A binder to this site on a bacterial mRNA interferase has to accommodate a chemically mixed surface. An irregular loop places methionine and tryptophan among lysines and other polar residues, with strand and helix surfaces nearby, so burying nonpolar groups must be reconciled with satisfying charges and hydrogen bonds. The binder is an antibody Fv whose VH and VL chains are each numbered sequentially. None of these designs has been made or tested, and all structures and binding outcomes are computed.

Target sequence: MTKKSFPKRYEIFYADLNPTIGSEIKKVRPVVIISQNEMNKYLKTVVVCPLTSKLHPMWKSRIQIECAKTQSEIAIDQIRTISKQRLKKKIDSLAPDISAQLRFIITEMYGE

Starting Fv: VH: QVQLQQPGTELVKPGASVKLSCKASGYTFTKYNMHWVKQRPGQGLEWIGHIFPFNGLTNYNEKFKRMATLTVDKSSSTAYMQLSSLTSEDSAVYYCARPDENLIHGGMYWGQGTSVTVSS VL: EIQMTQTTSSLSASLGDRVTISCRASQDIDGYLNWYQQKPDGTVKLLIYYAKSLQSGVPSRFSGSGSGTDYSLTISNLEQEDIATYFCQQDDSIPLTFGGGTKLEIK

Backbone model:
């Protein structure tokens, strides 16, 4: 039985983030899918947080992780909708407890 | 309320090691990085490094990489910094600090500091 | 490594004065600059984050300004409790670095 493949929530893909403007995170780099799977299945876009190796360890919007043997941060302050066409290879998935931390920080940034 | 509790003083002999503690309370310990800062009189403040208590990942200032080791004990909500092979230049106040109560941009909330004296 | 410079190491002023403390970064830090107050007993408190944002609970007589490489902390209506050393600190990149501090005395 063939299941229609789509990027799943909390999976990490390389993605081409170019072109960008200003302080937006650019280049081909890892991103983590944060949109719900029903959106990921049916829409042409996904919502992601990029990963970066330029660390800001005093920022509450950043989660320290190791990805592809590189010290990185999930940059929640850089949430971005991208086309699925920007996604390249899947490289990892977030653990459930990191995923919970990510949801908590998103709520702190956008909730009241 | 958020507290970072540090012992007031430590007396240590040259060449020895010391393990400094920073007990966190009033927040979820694993949520945010813990930073360590050194202050010598007349030398200002130097960032030593940080640890993410959730997964134990560390980053160190290159100056301190060979003598400082950061660890955490999640069960006691305590961060530790071990300083090894101490010299008189390591006599200083050592602070632990976490991100302060603001949203996404920097700033630290500081412990009271531990005064370390290295004397022969 | 970004070097932070506070050229004034000590500063003497009278109660009620307005003082300005300067801080220069060795490169553009895009406003990622914090100001701390260290009291004589060693207690450190955040005053200003992201160059200009006043931390909750800090009196409005404190303000931050600047951009790029040049930043300032201004204290208006100086009070006795403002006797302290003031440090700037960049958080644009690791290693995190601090200015040398400016000691404020009230004559």
């Amino acid at each position: 039985m063939t299941k229609k493949s789509f990027p799943k929530r909390y999976e990490i893909f390389y993605a081409d983030l170019n072109p960008t403007i200003g302080s937006e995170i650019k280049k081909v780099r890892p991103v983590v899918i944060i949109s719900q799977n029903e959106m990921n299945k049916y829409l042409k876009t996904v919502v992601v947080c990029p990963l970066t190796s330029k660390l800001h360890p005093m920022w509450k919007s950043r989660i320290q992780i190791e990805c592809a043997k590189t010290q990185s941060e999930i940059a929640i302050d850089q949430i971005r909708t991208i086309s699925k066409q920007r996604l390249k290879k899947k490289i990892d998935s977030l653990a459930p407890d990191i995923s919970a931390q990510l949801r908590f920080i998103i709520t702190e940034m956008y909730g009241e | 309320q958020v507290q970072l509790q540090q012992p007031g003083t430590e007396l240590v002999k040259p060449g020895a090691s010391v393990k400094l503690s920073c007990k966190a309370s009033g927040y979820t310990f694993t949520k945010y990085n813990m930073h360590w800062v050194k202050q010598r009189p007349g030398q200002g403040l130097e960032w030593i490094g940080h640890i993410f208590p959730f997964n134990g990942l560390t980053n160190y200032n290159e100056k301190f990489k060979r003598m400082a080791t950061l660890t955490v004990d999640k069960s006691s909500s305590t961060a530790y910094m071990q300083l090894s092979s101490l010299t008189s230049e390591d006599s200083a106040v050592y602070y632990c600090a976490r991100p302060d109560e603001n949203l996404i941009h920097g700033g630290m909330y500081w412990g009271q500091g531990t005064s370390v004296t290295v004397s022969s | 490594e970004i070097q932070m410079t506070q050229t004034t190491s000590s500063l003497s002023a009278s109660l009620g004065d307005r003082v300005t403390i300067s801080c220069r970064a060795s490169q553009d830090i895009d406003g990622y600059l914090n100001w701390y107050q260290q009291k004589p007993d060693g207690t450190v408190k955040l005053l200003i984050y992201y160059a200009k944002s006043l931390q909750s609970g800090v009196p409005s007589r404190f303000s931050g300004s600047g951009s790029g490489t040049d930043y300032s902390l201004t204290i208006s209506n100086l009070e006795q409790e403002d006797i302290a050393t003031y440090f700037c600190q960049q958080d644009d990149s690791i290693p995190l670095t601090f200015g040398g501090g400016t000691k404020l005395e009230i004559k």

In the starting model, both chains gather around the target loop from K54 to K60, while CDR-H1 and CDR-H2 extend to the strand around target Q64 and the helix bearing target Q101.

## Design 1

With VH K31I/H50D/D100A in place, the binder is predicted to match the starting design. In CDR-H1, I31 packs on target Q101 and F104 but lacks the backbone hydrogen bond that K31 makes to Q101. VH D50 keeps target P57 and loses Q64, while position 100 only grazes target K60 with either side chain. VH N33 also loses its bond to target P57, and VH L57 leaves target Q71. These changes may be minor or may offset one another, and the starting design is retained.

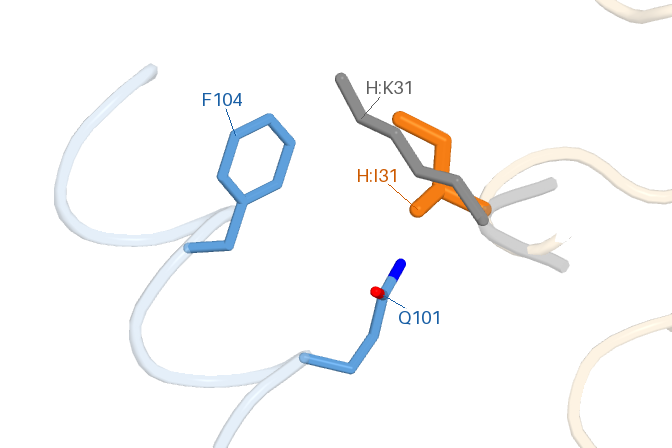
VH K31I beside target Q101 and F104, with the old side chain in gray, the new one in orange and target residues in blue. Here and below, any dashes link polar atoms that lie close in one sampled model; the text follows the consensus of the predictions, so the two can differ.

## Design 2

The result for VH F52Y with VL D91H is improved predicted binding. In CDR-L3, D91 packs only on target M58, whereas H91 also packs on W59 and hydrogen bonds to it. A polar ring plausibly suits this methionine and tryptophan pair better than a carboxylate does. In CDR-H2, Y52 keeps target Q64 but loses I63, and VH L57 leaves target Q71. Neither swap can be credited alone, and both are carried forward.

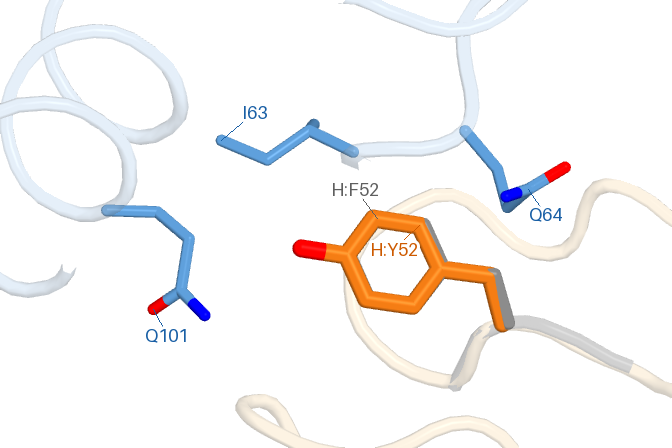
VH F52Y with target I63, Q64 and Q101.

## Design 3

Introducing VH Y52L lowers the predicted affinity. Tyrosine packs on target Q64, which leucine hardly reaches, and VH H35 loses its hydrogen bond to the target P57 backbone. A broad aromatic face appears to cover this strand better than a shorter, branched side chain. Y52 stays.

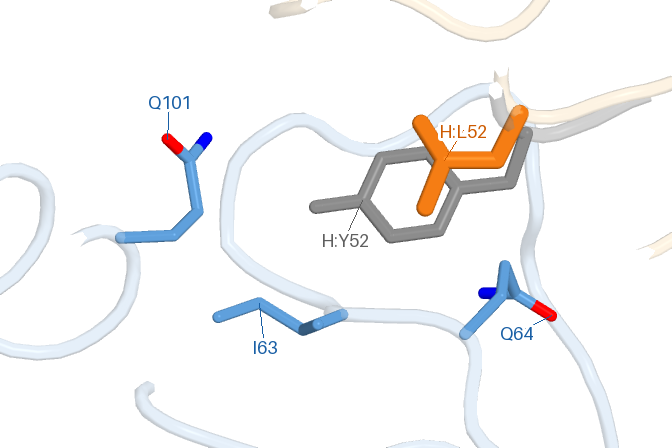
VH Y52L with target I63, Q64 and Q101.

## Design 4

After VH P99F, the binder is expected to hold the target far more loosely than the best design so far. This CDR-H3 proline packs on target M58. Phenylalanine touches both M58 and W59, but VL Q89 loses M58 and VH H35 loses its bond to target P57. The larger ring probably crowds the pocket around M58, and removing proline may also relax a useful backbone shape.

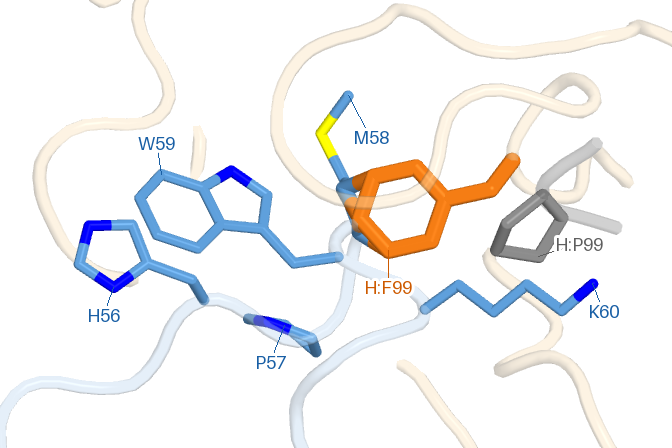
VH P99F with the target loop from H56 to K60.

## Design 5

For VH G107K, the computed verdict is strongly unfavorable. Glycine and lysine alike make only marginal contact with target M58, and VH L103 gains packing on target S61, so the contacts do not explain the decline. CDR-H3 may need the small size or backbone freedom of glycine here.

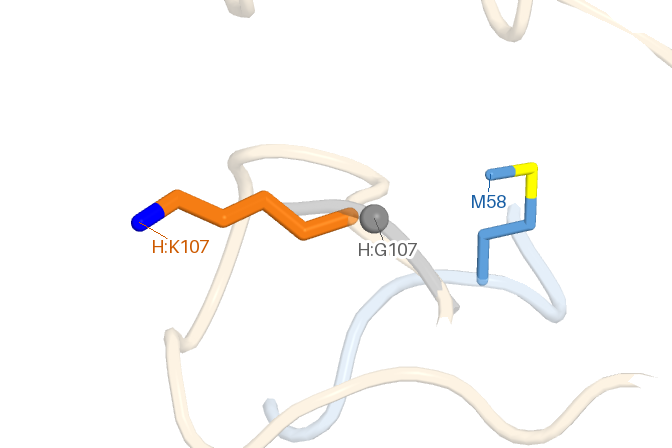
VH G107K near target M58.

## Design 6

With VH P99F and VL H91Q in place, the binder is predicted to underperform the best design so far by a wide margin. Both original residues pack on target M58, and H91 also engages W59. The variant has no reliable modelled pose, so its contacts cannot be described. Since P99F is already very costly alone, the effect of glutamine remains unresolved.

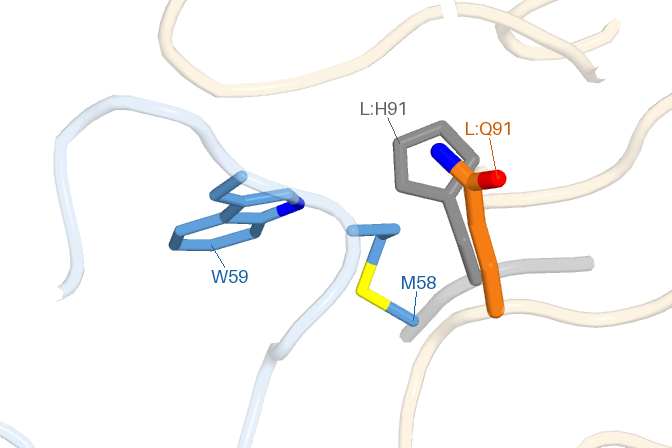
VL H91Q with target M58 and W59.

## Design 7

The calculation for VH P99S with VL H91R gives severely impaired binding. The placement of the binder is again too uncertain to assign new contacts. Serine removes the proline ring from target M58, and arginine puts a long, charged chain beside M58 and W59. Either could disturb this largely nonpolar patch, and the pair does not separate them.

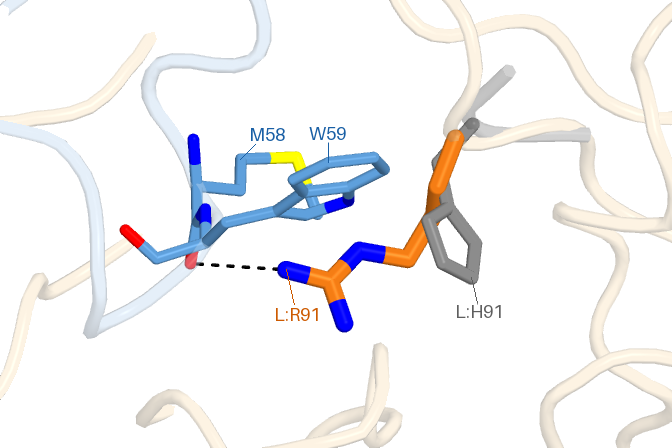
VL H91R with target M58 and W59.

## Design 8

Introducing VH G107N reduces the expected affinity, though less than lysine does. Glycine brushes target M58, whereas asparagine makes no consistent target contact. That a smaller, neutral replacement is also costly suggests a constraint of space or loop geometry beyond charge alone.

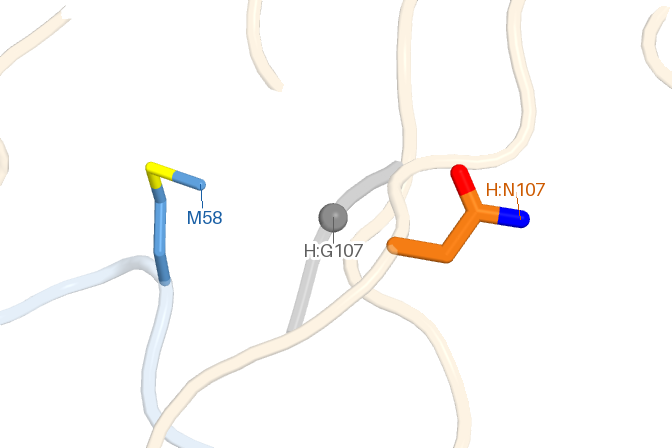
VH G107N near target M58.

## Design 9

After VH N33T/N59Y/N102D, the modelled hold on the target is looser than that of the best design so far. T33 preserves the bond to the target P57 backbone and adds packing on Q64. Y59 adds target L55 to its Q71 contact, and VH L57 regains Q71. Position 102 stays at the fringe of target K60. However, VH H50 loses target Q64 and VH H35 loses its bond to P57. The new packing may not repay these losses, but no single swap can be blamed.

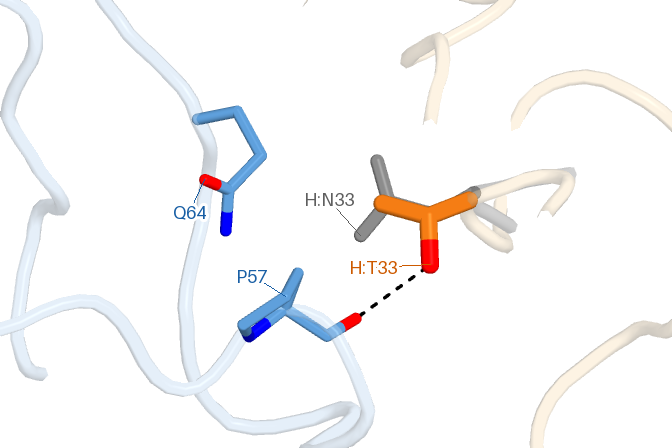
VH N33T with target P57 and Q64.

## Design 10

For VH F54L, the predicted effect on binding is favorable. This CDR-H2 residue faces the target helix, where phenylalanine packs on D97 and I98. Leucine keeps both and adds Q101, suggesting that a branched aliphatic side chain fits the helical surface better than a flat ring. The swap joins the best design so far.

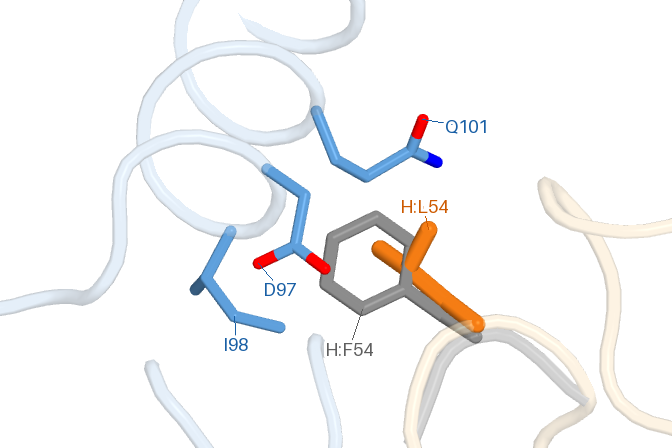
VH F54L against target D97, I98 and Q101.

## Design 11

With VH G107M and VL D92S in place, the binder falls far below the best design so far in predicted binding. In CDR-L3, D92 forms a salt bridge with target K54 and a backbone hydrogen bond to H56, and serine keeps neither. VH M107 packs on target M58, but VH M108 loses that contact, and VH K31 and Y32 lose their respective links to target Q101 and K60. Extra packing on target P57 and S61 does not compensate. Both the lost charge pair and the replaced glycine are plausible causes.

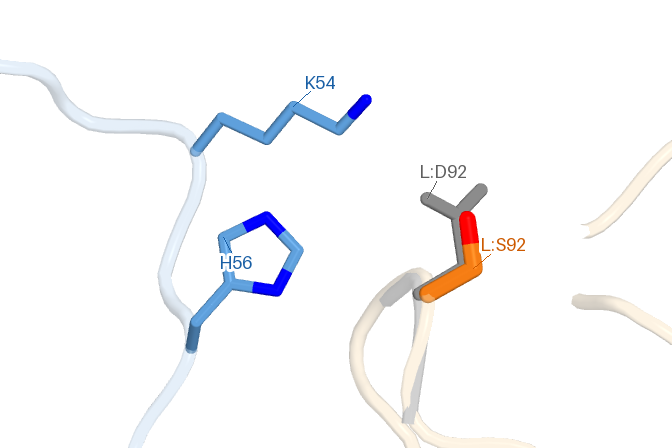
VL D92S with target K54 and H56.

## Design 12

The outcome for VH Y52F/M108L with VL N34E is better computed binding. VH F52 packs on target I63 and Q64, as tyrosine does in the preceding best design, and also reaches Q101. VH L108 takes over methionine's packing on target M58, while position 34 in CDR-L1 remains peripheral to M58.

CDR-H3 also shifts around target K60, where VH P99 gains packing and VH D100 gains a backbone hydrogen bond. VH L103 loses packing on target K60 and M109, and VH R98 comes close to the like charge of K60. A better seated loop may underlie the gain, which cannot be assigned to one swap. All three are carried forward.

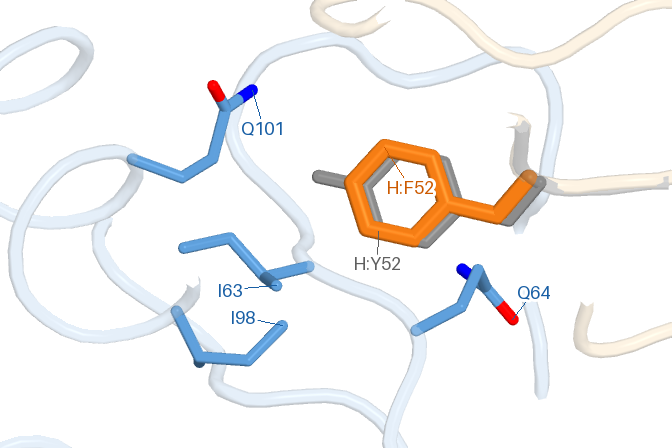
VH Y52F with target I63, Q64, I98 and Q101.

## Design 13

Introducing VH I104S weakens the predicted affinity. I104 forms a backbone-to-backbone hydrogen bond with target K60, whereas serine only skims W59, K60 and S61. VH K31 also loses packing on target Q101. Although the lost bond belongs to the main chain, the bulky, β-branched isoleucine may hold CDR-H3 in position to make it.

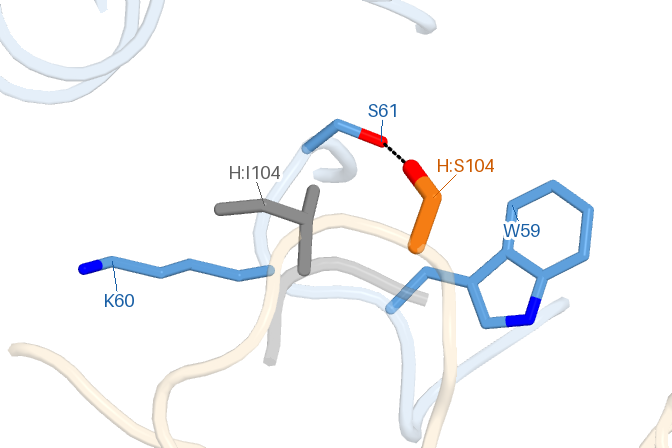
VH I104S with target W59, K60 and S61.

## Design 14

After VH L103R, the binder is expected to hold the target about as tightly as the best design so far. Both residues hydrogen bond to target K60 through their backbone. The side chain seems to contribute little, which would explain why a charge is tolerated. L103 is retained.

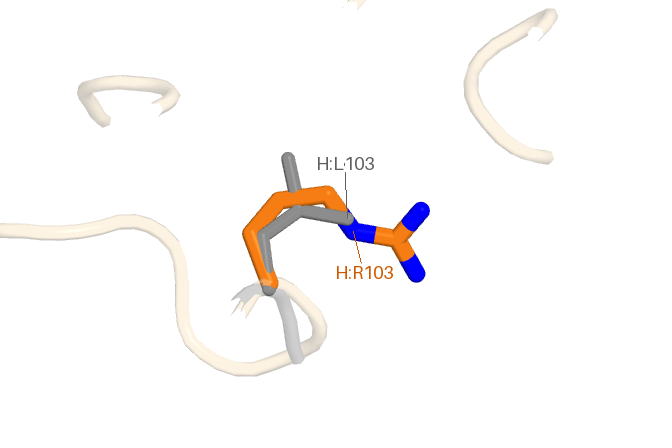
VH L103R, with no target residue close enough to be drawn.

## Design 15

For VH H35F/L54A/L57N, the modelled verdict is unfavorable. F35 packs on target P57 and M58 but cannot make histidine's hydrogen bond to the P57 backbone. A54 gives up leucine's helix contacts, and N57 trades packing on target I65 and E66 for a hydrogen bond to Q101.

The binder appears to shift. VH K31 leaves target Q101 for a salt bridge with E108, VH F52 reaches target F104, and VH N55 bonds to the target D97 backbone, while VH N33 loses its bond to P57. The new contacts apparently do not replace the old, though the individual swaps are not resolved.

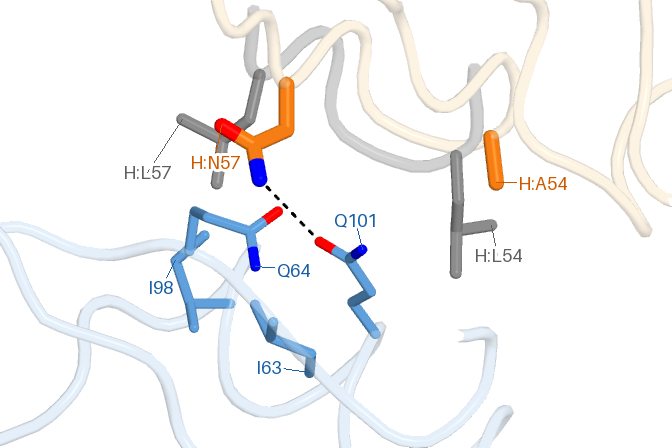
VH L57N and L54A with target I63, Q64, I98 and Q101, with the old binder laid onto the new pose.

## Design 16

With VL H91F in place, the binder is predicted to perform far worse than the best design so far. Phenylalanine still packs on target M58 and W59 but cannot hydrogen bond to W59. VH P99 loses target M58 and VH H105 loses packing on target S61, although VH G106 gains a backbone bond with M58. This single swap suggests that aromatic packing is insufficient, and that histidine's polarity or smaller ring matters.

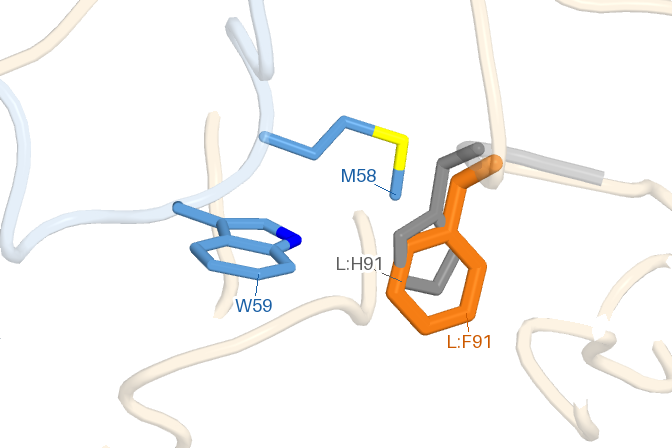
VL H91F with target M58 and W59.

## Design 17

The prediction for VL D92E is essentially unaltered binding. Glutamate preserves the salt bridge with target K54 and the backbone bond to H56, although VH H105 loses packing on target S61. The flexible lysine can presumably meet a carboxylate at either length. D92 is retained.

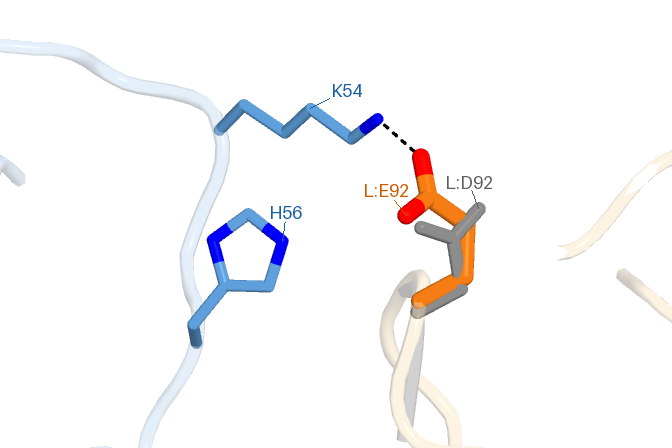
VL D92E with target K54 and H56.

## Design 18

Introducing VL L96I leaves the computed affinity about the same. Both isomers pack on target M58 from CDR-L3, so this edge of the pocket appears to accept either branching pattern. L96 is retained.

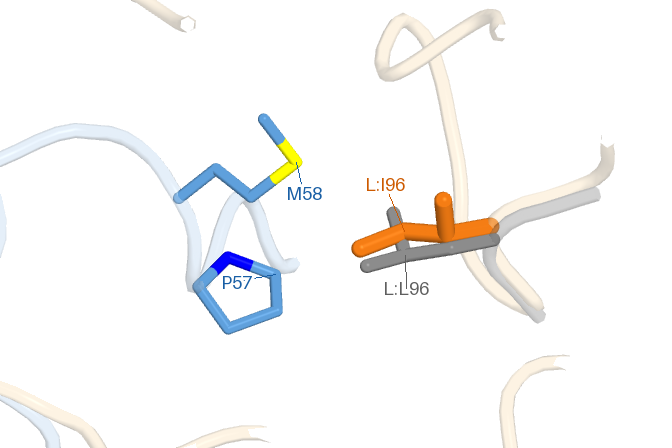
VL L96I with target P57 and M58.

## The resulting binder

Design 12 is the best overall, with a confidently modelled interface and far better predicted binding than the start. It carries VH F54L/M108L and VL N34E/D91H, with VH position 52 restored to phenylalanine.

Final Fv: VH: QVQLQQPGTELVKPGASVKLSCKASGYTFTKYNMHWVKQRPGQGLEWIGHIFPLNGLTNYNEKFKRMATLTVDKSSSTAYMQLSSLTSEDSAVYYCARPDENLIHGGLYWGQGTSVTVSS VL: EIQMTQTTSSLSASLGDRVTISCRASQDIDGYLEWYQQKPDGTVKLLIYYAKSLQSGVPSRFSGSGSGTDYSLTISNLEQEDIATYFCQQHDSIPLTFGGGTKLEIK

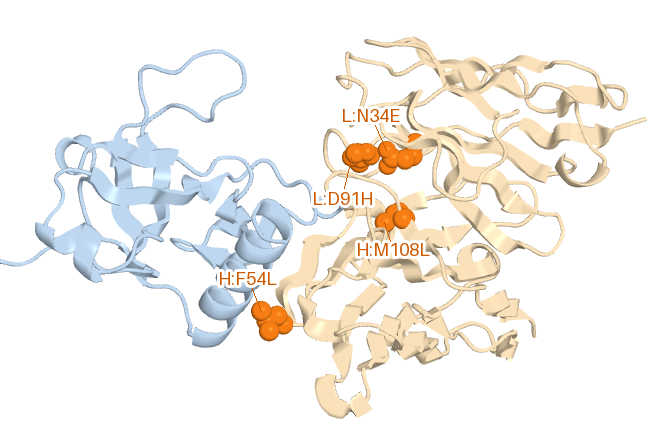
The whole final complex, with the target in pale blue, the binder in pale orange and side chains that differ from the start as orange spheres.

The predictions favor a close-fitting pocket around target M58, lined by VH P99 and L108 and by VL Q89, H91 and a leucine or isoleucine at 96. Histidine is preferred at VL 91, where it both packs on target W59 and hydrogen bonds to it. An acid of either length at VL 92 pairs with target K54, and VH H35 and N33 bond to the target P57 backbone. CDR-H3 meets target K60 largely through its backbone, favoring isoleucine at VH 104 while accepting leucine or arginine at 103. In CDR-H2, the models favor an aromatic ring at 52 over the target strand and leucine at 54 against the helix.

The changes to avoid, by these predictions, are replacing VH G107 or P99, putting phenylalanine at VL 91, and moving to leucine at VH 52 or serine at VH 104. Designs that lose the VH H35 hydrogen bond or the VL 92 salt bridge also fare worse in the models, although neither loss occurs in isolation.